# Swapping residues in a nanobody against a PqqD family protein

The target is a PqqD family protein from Halieaceae, or possibly one domain of it.

Target sequence: MDLDQLISLSPKVISQEIAGETVILDLQSECYFGLDAVGSRIWQLIREDASLRTIRDTLLEEYEVEEAQLLSDLEALLADARQRGLITLHRAPHTTDQTHN

Starting nanobody, numbered sequentially along the chain: EVQLVESGGGLVQPGGSLRLSCAASGRDFSSYNMGWFRQAPGKGRELVASIEAYSGNTYYPDSVEGRFTISRDNAKRMVYLQMNSLRAEDTAVYYCAARRGLGLFNSEYYWGQGTQVTVSS

Every structure and binding outcome here is a computational estimate, and none has been measured.

## Round 1: D28N, Y54F, F105R

Binder Asp28 grazes target Gln69. Binder Tyr54 rests against target Val38, Tyr63, Val65 and Leu70 and hydrogen-bonds to Asp73. Binder Phe105 covers target Gly34, Leu35 and Asp36, with a backbone hydrogen bond to Gly34. What do these three swaps do?

Result: Predicted affinity falls, and the starting design remains the current lead. The variant has no reliable modelled placement. Losing the tyrosine hydroxyl or charging position 105 could be responsible.

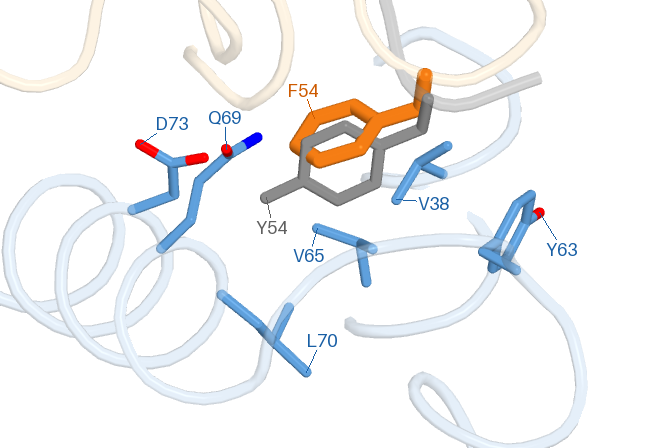
Y54F near target Val38, Tyr63 and Asp73, with the old side chain gray, the new one orange and target residues blue. The close-ups each come from a single predicted structure, whose polar contacts are dashed; the text follows the consensus of the predictions, so the two can differ.

## Round 2: D28I, G101L, L104S

Binder Asp28 and Gly101 brush target Gln69 and Asp36, respectively, while binder Leu104 nestles among target Leu35, Asp80, Ala81 and Leu86. How does this redistribution of hydrophobic side chains fare?

Result: It underperforms in silico and is dropped. Its binding mode is uncertain. Serine may leave Leu104's largely nonpolar site unfilled, though the swaps cannot be judged separately.

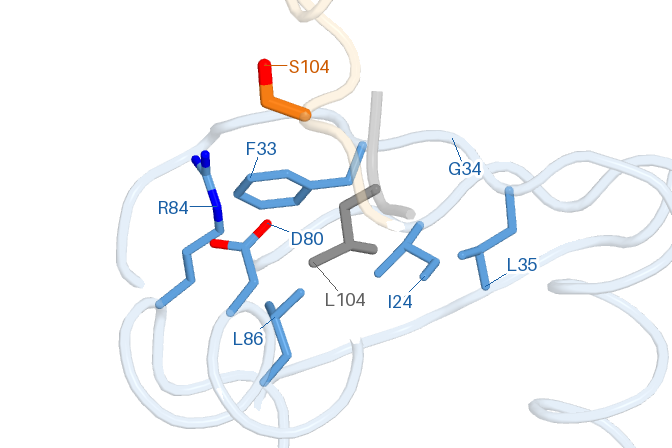
L104S, overlaid on the earlier pose, near target Leu35, Asp80 and Leu86.

## Round 3: Y54E

Binder Tyr54, in CDR2, lies against target Val38, Tyr63, Val65 and Leu70 and bonds to Asp73. What happens with glutamate there?

Result: Y54E is predicted to weaken binding and is discarded. No dependable pose emerges. A negative charge probably suits neither the hydrophobic patch nor nearby target Glu64 and Asp73.

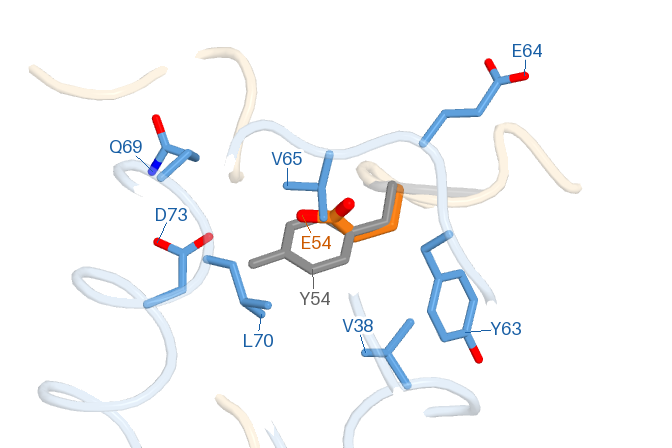
Y54E, overlaid on the earlier pose, near target Tyr63, Glu64 and Asp73.

## Round 4: S31L, E52K, E108Y

Binder Ser31 hydrogen-bonds to target Gln69 and Asp73. Binder Glu52 sits near the like-charged target Glu21, and binder Glu108 has no consistent partner. What follows from swapping all three?

Result: The set is predicted to be harmful and is left behind. The complex cannot be modelled with confidence. Lysine might relieve repulsion, but leucine cannot supply serine's side-chain hydrogen bonds.

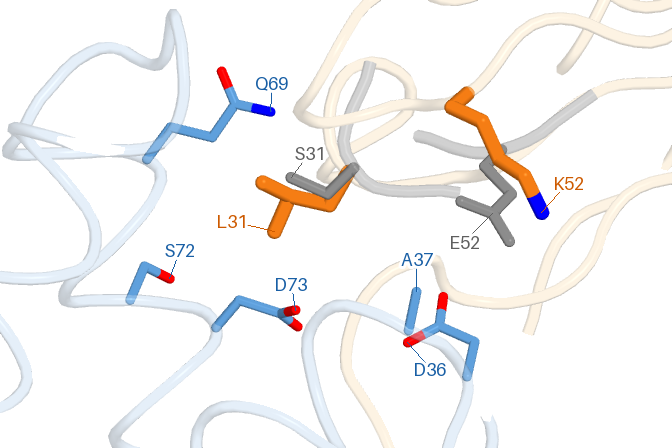
S31L and E52K with target Asp36, Gln69 and Asp73.

## Round 5: S30T, N33R, L104I

Binder Ser30 skims target Gln69, binder Asn33 hydrogen-bonds to target Asp36, and binder Leu104 fills the site by target Leu35 and Leu86. How do threonine, arginine and isoleucine compare?

Result: Predicted affinity falls, so the current lead stands. The variant's position is unresolved. Arginine may be too long for Asn33's place, or isoleucine may branch awkwardly.

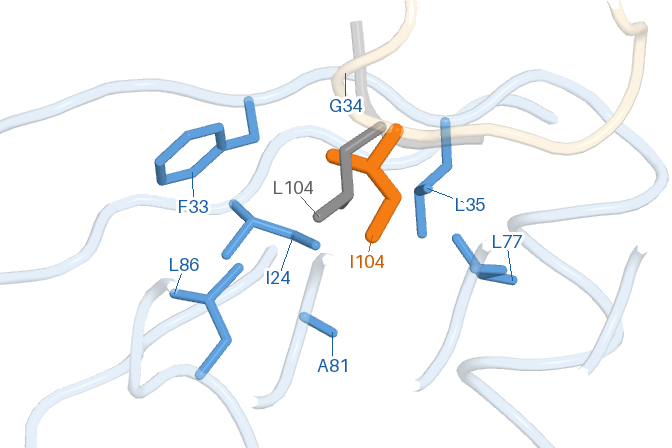
L104I near target Leu35, Leu77, Ala81 and Leu86.

## Round 6: S31A

Binder Ser31, in CDR1, hydrogen-bonds to target Gln69 and Asp73. What does removing its hydroxyl do?

Result: This swap alone is predicted to impair binding and is not kept. With no trustworthy pose to inspect, the simplest inference is that the hydroxyl helps anchor the loop to the target's helix.

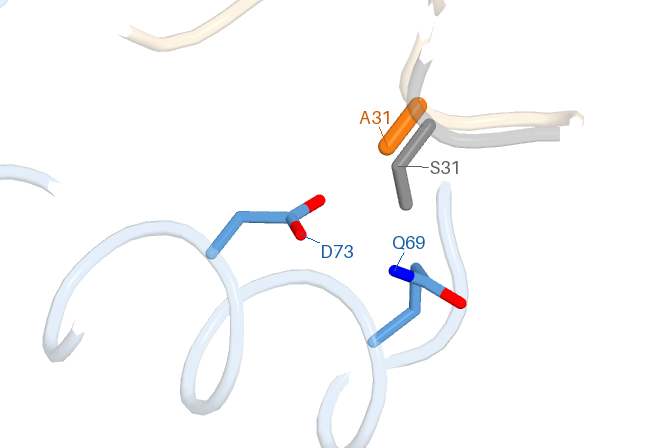
S31A beside target Gln69 and Asp73.

## Round 7: F105Y

Binder Phe105, in CDR3, lies across target Gly34, Leu35 and Asp36. What does adding a hydroxyl do?

Result: F105Y is predicted to be harmless but brings no clear gain, so phenylalanine stays. Tyrosine preserves those contacts and the backbone bond, and adds a hydrogen bond to target Glu21. That bond may merely replace bonds to water.

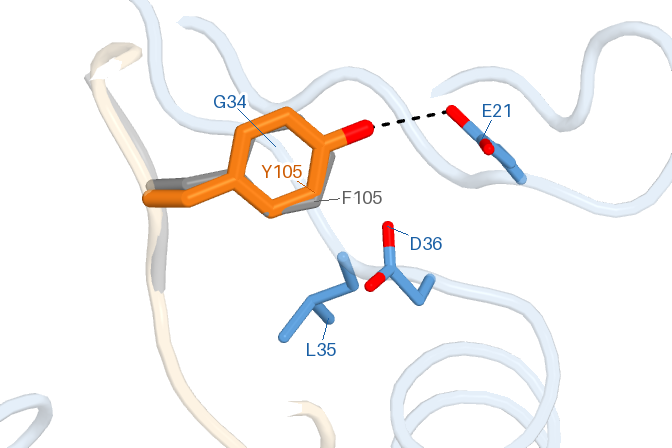
F105Y with target Glu21, Gly34, Leu35 and Asp36.

## Round 8: S55N, G103I, L104P

Binder Ser55 leans on target Tyr63, and binder Gly103 grazes target Gly34, Leu35 and Leu77. Binder Leu104 sits against target Leu35, Asp80, Ala81 and Leu86. How does this trio fare?

Result: The variant underperforms in silico and is set aside. Its placement is unclear. A bulky isoleucine next to a rigid proline could distort CDR3, though neither is tested alone.

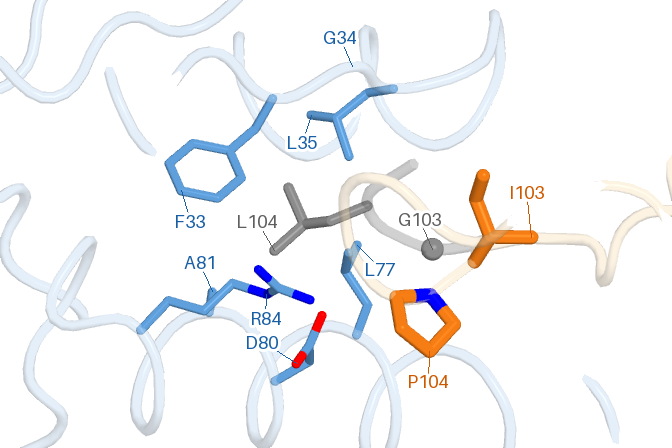
L104P and G103I near target Leu35, Leu77 and Ala81.

## Round 9: S31H, S55W, F105W

Binder Ser31 bonds to target Gln69 and Asp73, binder Ser55 touches target Tyr63, and binder Phe105 covers target residues 34 to 36. What do larger, aromatic side chains do here?

Result: Together they are predicted to weaken binding, and none is retained. No convincing complex is obtained. Crowding is plausible, as is the loss of Ser31's hydroxyl.

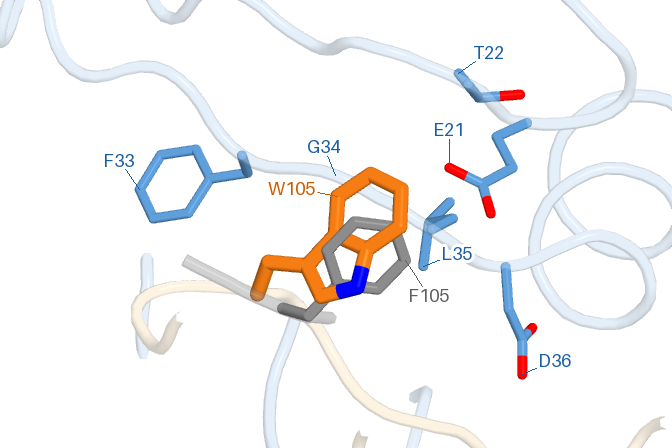
F105W near target Glu21, Gly34, Leu35 and Asp36.

## Round 10: Y54H

Binder Tyr54 contacts the target's Val38, Tyr63, Val65 and Leu70 patch and bonds to Asp73. How does a smaller ring compare?

Result: Predicted affinity is about level, and the current lead is unchanged. However, the nanobody adopts a different pose, in which His54 has no lasting target contact. The tie therefore does not show that histidine can do tyrosine's job.

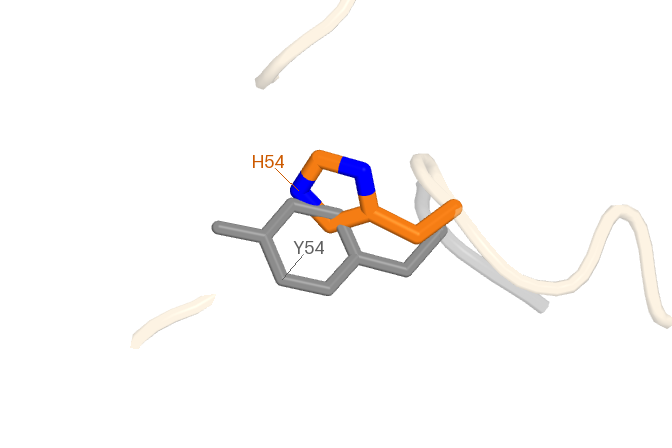
Y54H with the old binder overlaid on the new pose, where no target residue is near enough to draw.

## Round 11: S31K, L102P, G103R

Binder Ser31 bonds to target Gln69 and Asp73. Binder Leu102 sits among target Val38, Ile42, Asp73 and Leu77, while binder Gly103 brushes target Gly34, Leu35 and Leu77. What do a proline and added positive charge do?

Result: These swaps are predicted to be harmful and are dropped. The pose is undetermined. Although the target is acidic, charge may not compensate for losing Leu102's hydrophobic reach and Ser31's hydroxyl.

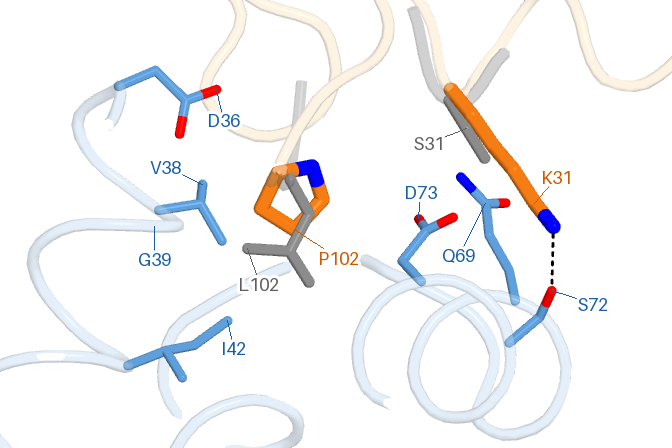
L102P and S31K near target Val38, Ile42, Gln69 and Asp73.

## Round 12: Y54V, R100I, G101R

Binder Tyr54 occupies the patch around target Tyr63, binder Arg100 forms a salt bridge with target Asp73, and binder Gly101 skims target Asp36. What comes of changing them together?

Result: Predicted affinity falls, and the variant is abandoned. It has no well-defined binding mode. Valine may be too short to fill tyrosine's place, but nothing here isolates that effect from the relocated charge.

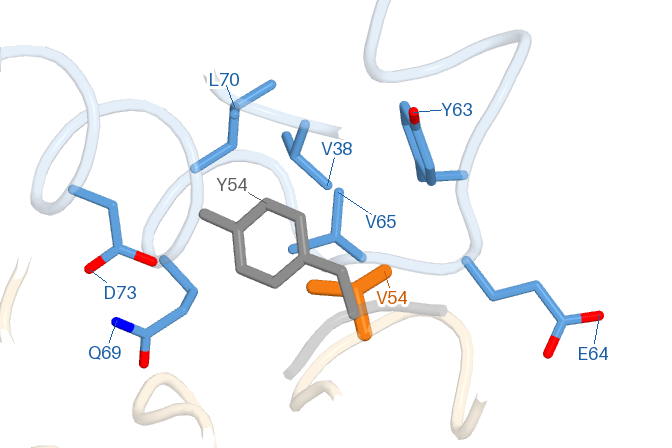
Y54V, overlaid on the earlier pose, near target Val38, Tyr63 and Leu70.

## Round 13: G101P

Binder Gly101 has only fleeting contact with target Asp36. What does proline do at this point in CDR3?

Result: G101P is predicted to impair binding, so glycine stays. The variant cannot be placed reliably. Proline restricts the backbone and lacks an amide hydrogen, which may disturb the loop just before binder Leu102.

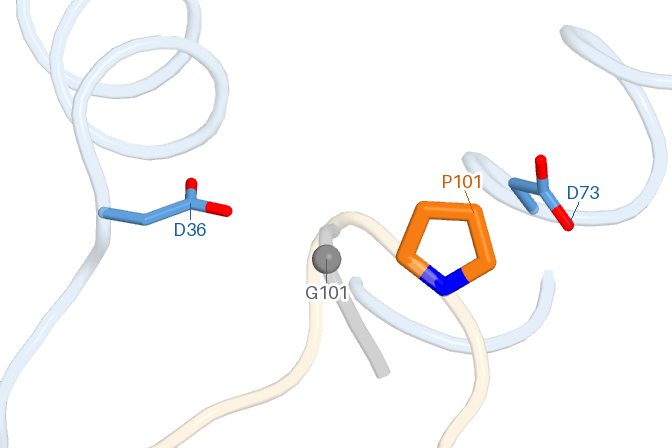
G101P with target Asp36 and Asp73.

## Round 14: N106P

Binder Asn106, further along CDR3, lightly touches target Tyr32, Phe33 and Arg84. What does proline do here?

Result: N106P is predicted to strengthen binding greatly, and this design becomes the current lead. Pro106 only grazes target Tyr32, so contacts do not explain the gain. It may hold the preceding loop in a shape that fits the target.

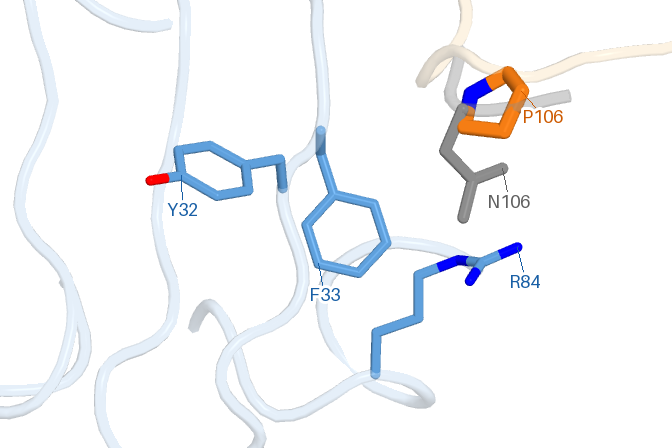
N106P near target Tyr32, Phe33 and Arg84.

## Round 15: G103S

Binder Gly103 lies between the binder's CDR3 leucines and brushes target Gly34, Leu35 and Leu77. What does a small side chain change?

Result: Predicted affinity rises, and G103S joins N106P in the current lead. Serine makes the same faint contacts, which leaves the improvement unexplained. It may reduce loop flexibility while adding little bulk.

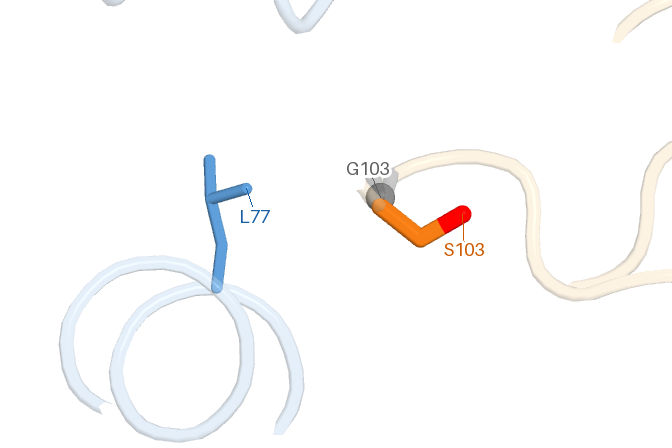
G103S beside target Leu77.

## Round 16: D28N, S31N, F105R

In the current lead, binder Asp28 rests against target Gln69, and binder Ser31 bonds to target Gln69 and Asp73. Binder Phe105 covers target residues 34 to 36. How do these polar replacements fare?

Result: The variant underperforms badly in silico and is rejected. Asn28 hydrogen-bonds to target Gln69 and Asp73, but Asn31 merely touches Asp73. Arg105 loses the packing and the backbone bond to target Gly34, and ends up near the positively charged target Arg84. These losses and the repulsion probably outweigh the new bonds.

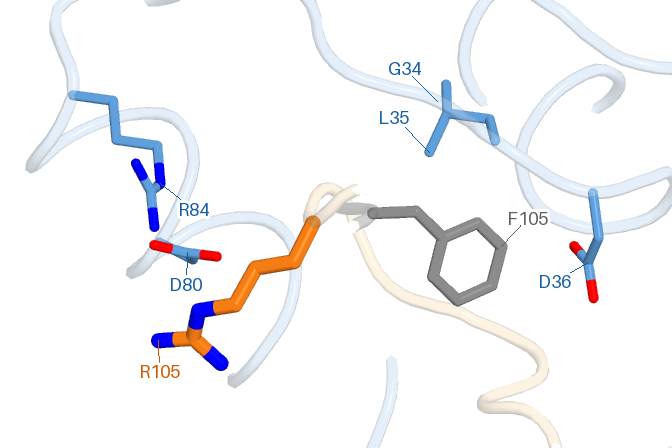
F105R with target Gly34, Leu35, Asp36 and Arg84.

## Round 17: E52F

Binder Glu52 touches target Asp36 and lies close to the negative charges of both that residue and target Glu21. What happens with an uncharged ring?

Result: The swap is predicted to be harmful, so glutamate stays. Phe52 only skims target Asp36. Any relief from repulsion seems insufficient, perhaps because a bulky hydrophobic ring fits this polar spot poorly.

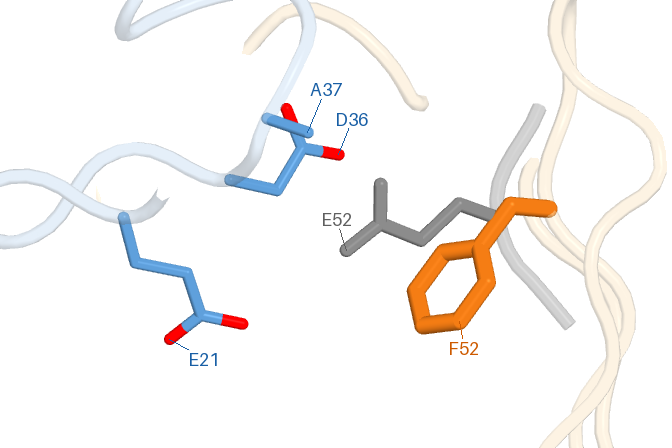
E52F near target Glu21, Asp36 and Ala37.

## Round 18: R100F, G101V, F105M

Binder Arg100 forms a salt bridge with target Asp73, and binder Gly101 grazes target Asp36. Binder Phe105 covers target residues 34 to 36. What do these nonpolar replacements do?

Result: They are predicted to improve binding substantially, and all three enter the current lead. Phe100 lies against target Asp73 and Ala76, Val101 reaches target Val38, and Met105 keeps phenylalanine's packing and backbone bond.

Elsewhere, binder Asp28 gains a hydrogen bond to target Gln69, binder Tyr54 gains a backbone bond with target Glu64, and binder Ser55 settles against target Tyr63. Binder Glu52 no longer presses on target Asp36 or sits close to Glu21. Broader nonpolar contact and this resettling may outweigh the lost salt bridge, but no single swap can be credited.

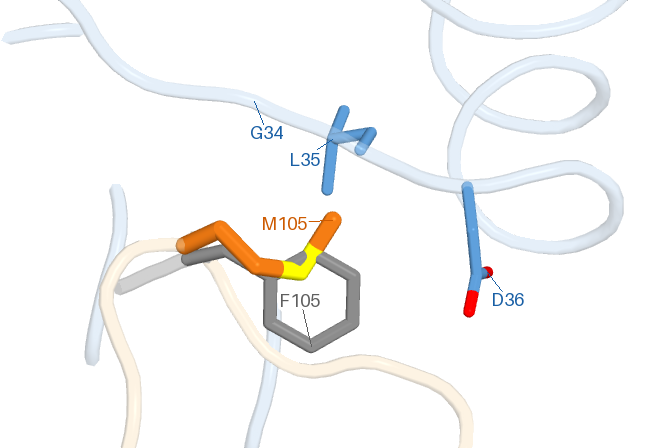
F105M with target Gly34, Leu35 and Asp36.

## Round 19: V101I

Binder Val101 rests against target Val38. What does one more carbon do?

Result: Predicted affinity holds roughly steady, and valine is kept. Isoleucine touches the same target residue, suggesting that the extra carbon finds little more to cover.

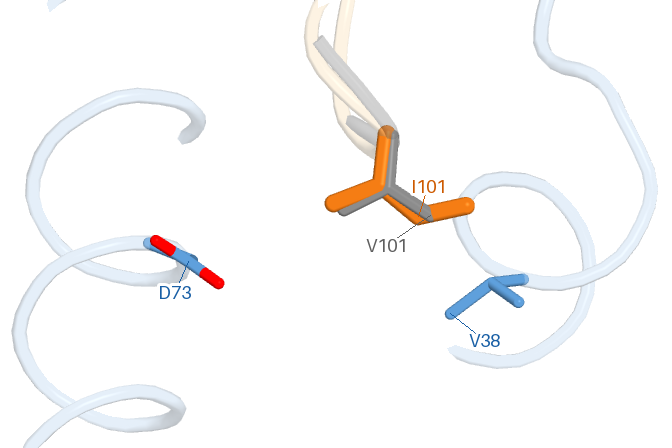
V101I near target Val38 and Asp73.

## What this target wants from a binder

The best design comes from round 18 and carries R100F, G101V, G103S, F105M and N106P, all in CDR3. It far outperforms the starting nanobody in silico, and its interface is predicted with confidence.

Final sequence: EVQLVESGGGLVQPGGSLRLSCAASGRDFSSYNMGWFRQAPGKGRELVASIEAYSGNTYYPDSVEGRFTISRDNAKRMVYLQMNSLRAEDTAVYYCAARFVLSLMPSEYYWGQGTQVTVSS

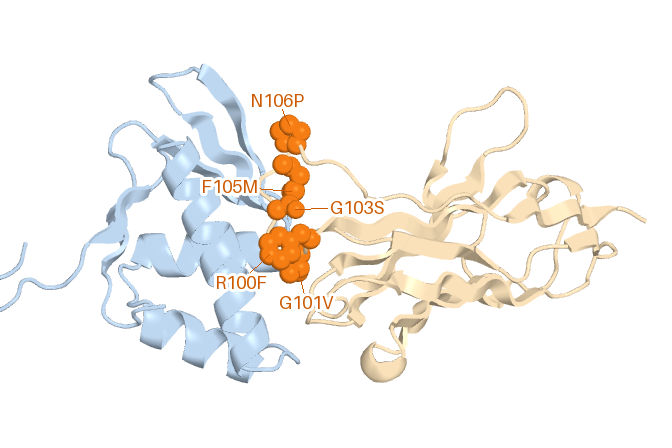
The final complex, with the target pale blue, the binder pale orange and side chains that differ from the start as orange spheres.

The predictions favor a largely hydrophobic CDR3. Binder Leu102 sits against target Val38, Ile42 and Leu77, and binder Leu104 against target Leu35, Leu77, Ala81 and Leu86. Both leucines are replaced only in combinations, all of which underperform. The best design flanks them with phenylalanine at 100, valine at 101 (isoleucine does as well) and an uncharged, fairly large side chain at 105, whose backbone bonds to target Gly34. Serine at 103 and proline at 106 are each predicted to be helpful, possibly by shaping the loop.

Around this core, the predictions favor the binder's original anchors: Ser31's hydroxyl for target Gln69 and Asp73, Asn33 for target Asp36, and Tyr54 for the patch around target Tyr63. Binder Asp28 and Ser55 add contacts with target Gln69 and Tyr63, respectively.

The predictions argue against alanine at binder position 31, phenylalanine at 52, glutamate at 54 and proline at 101. Arginine at 105 is also suspect, though it is never tried alone. Despite the target's acidity, the modelled interface appears to reward close nonpolar fit and a well-shaped loop more than added positive charge.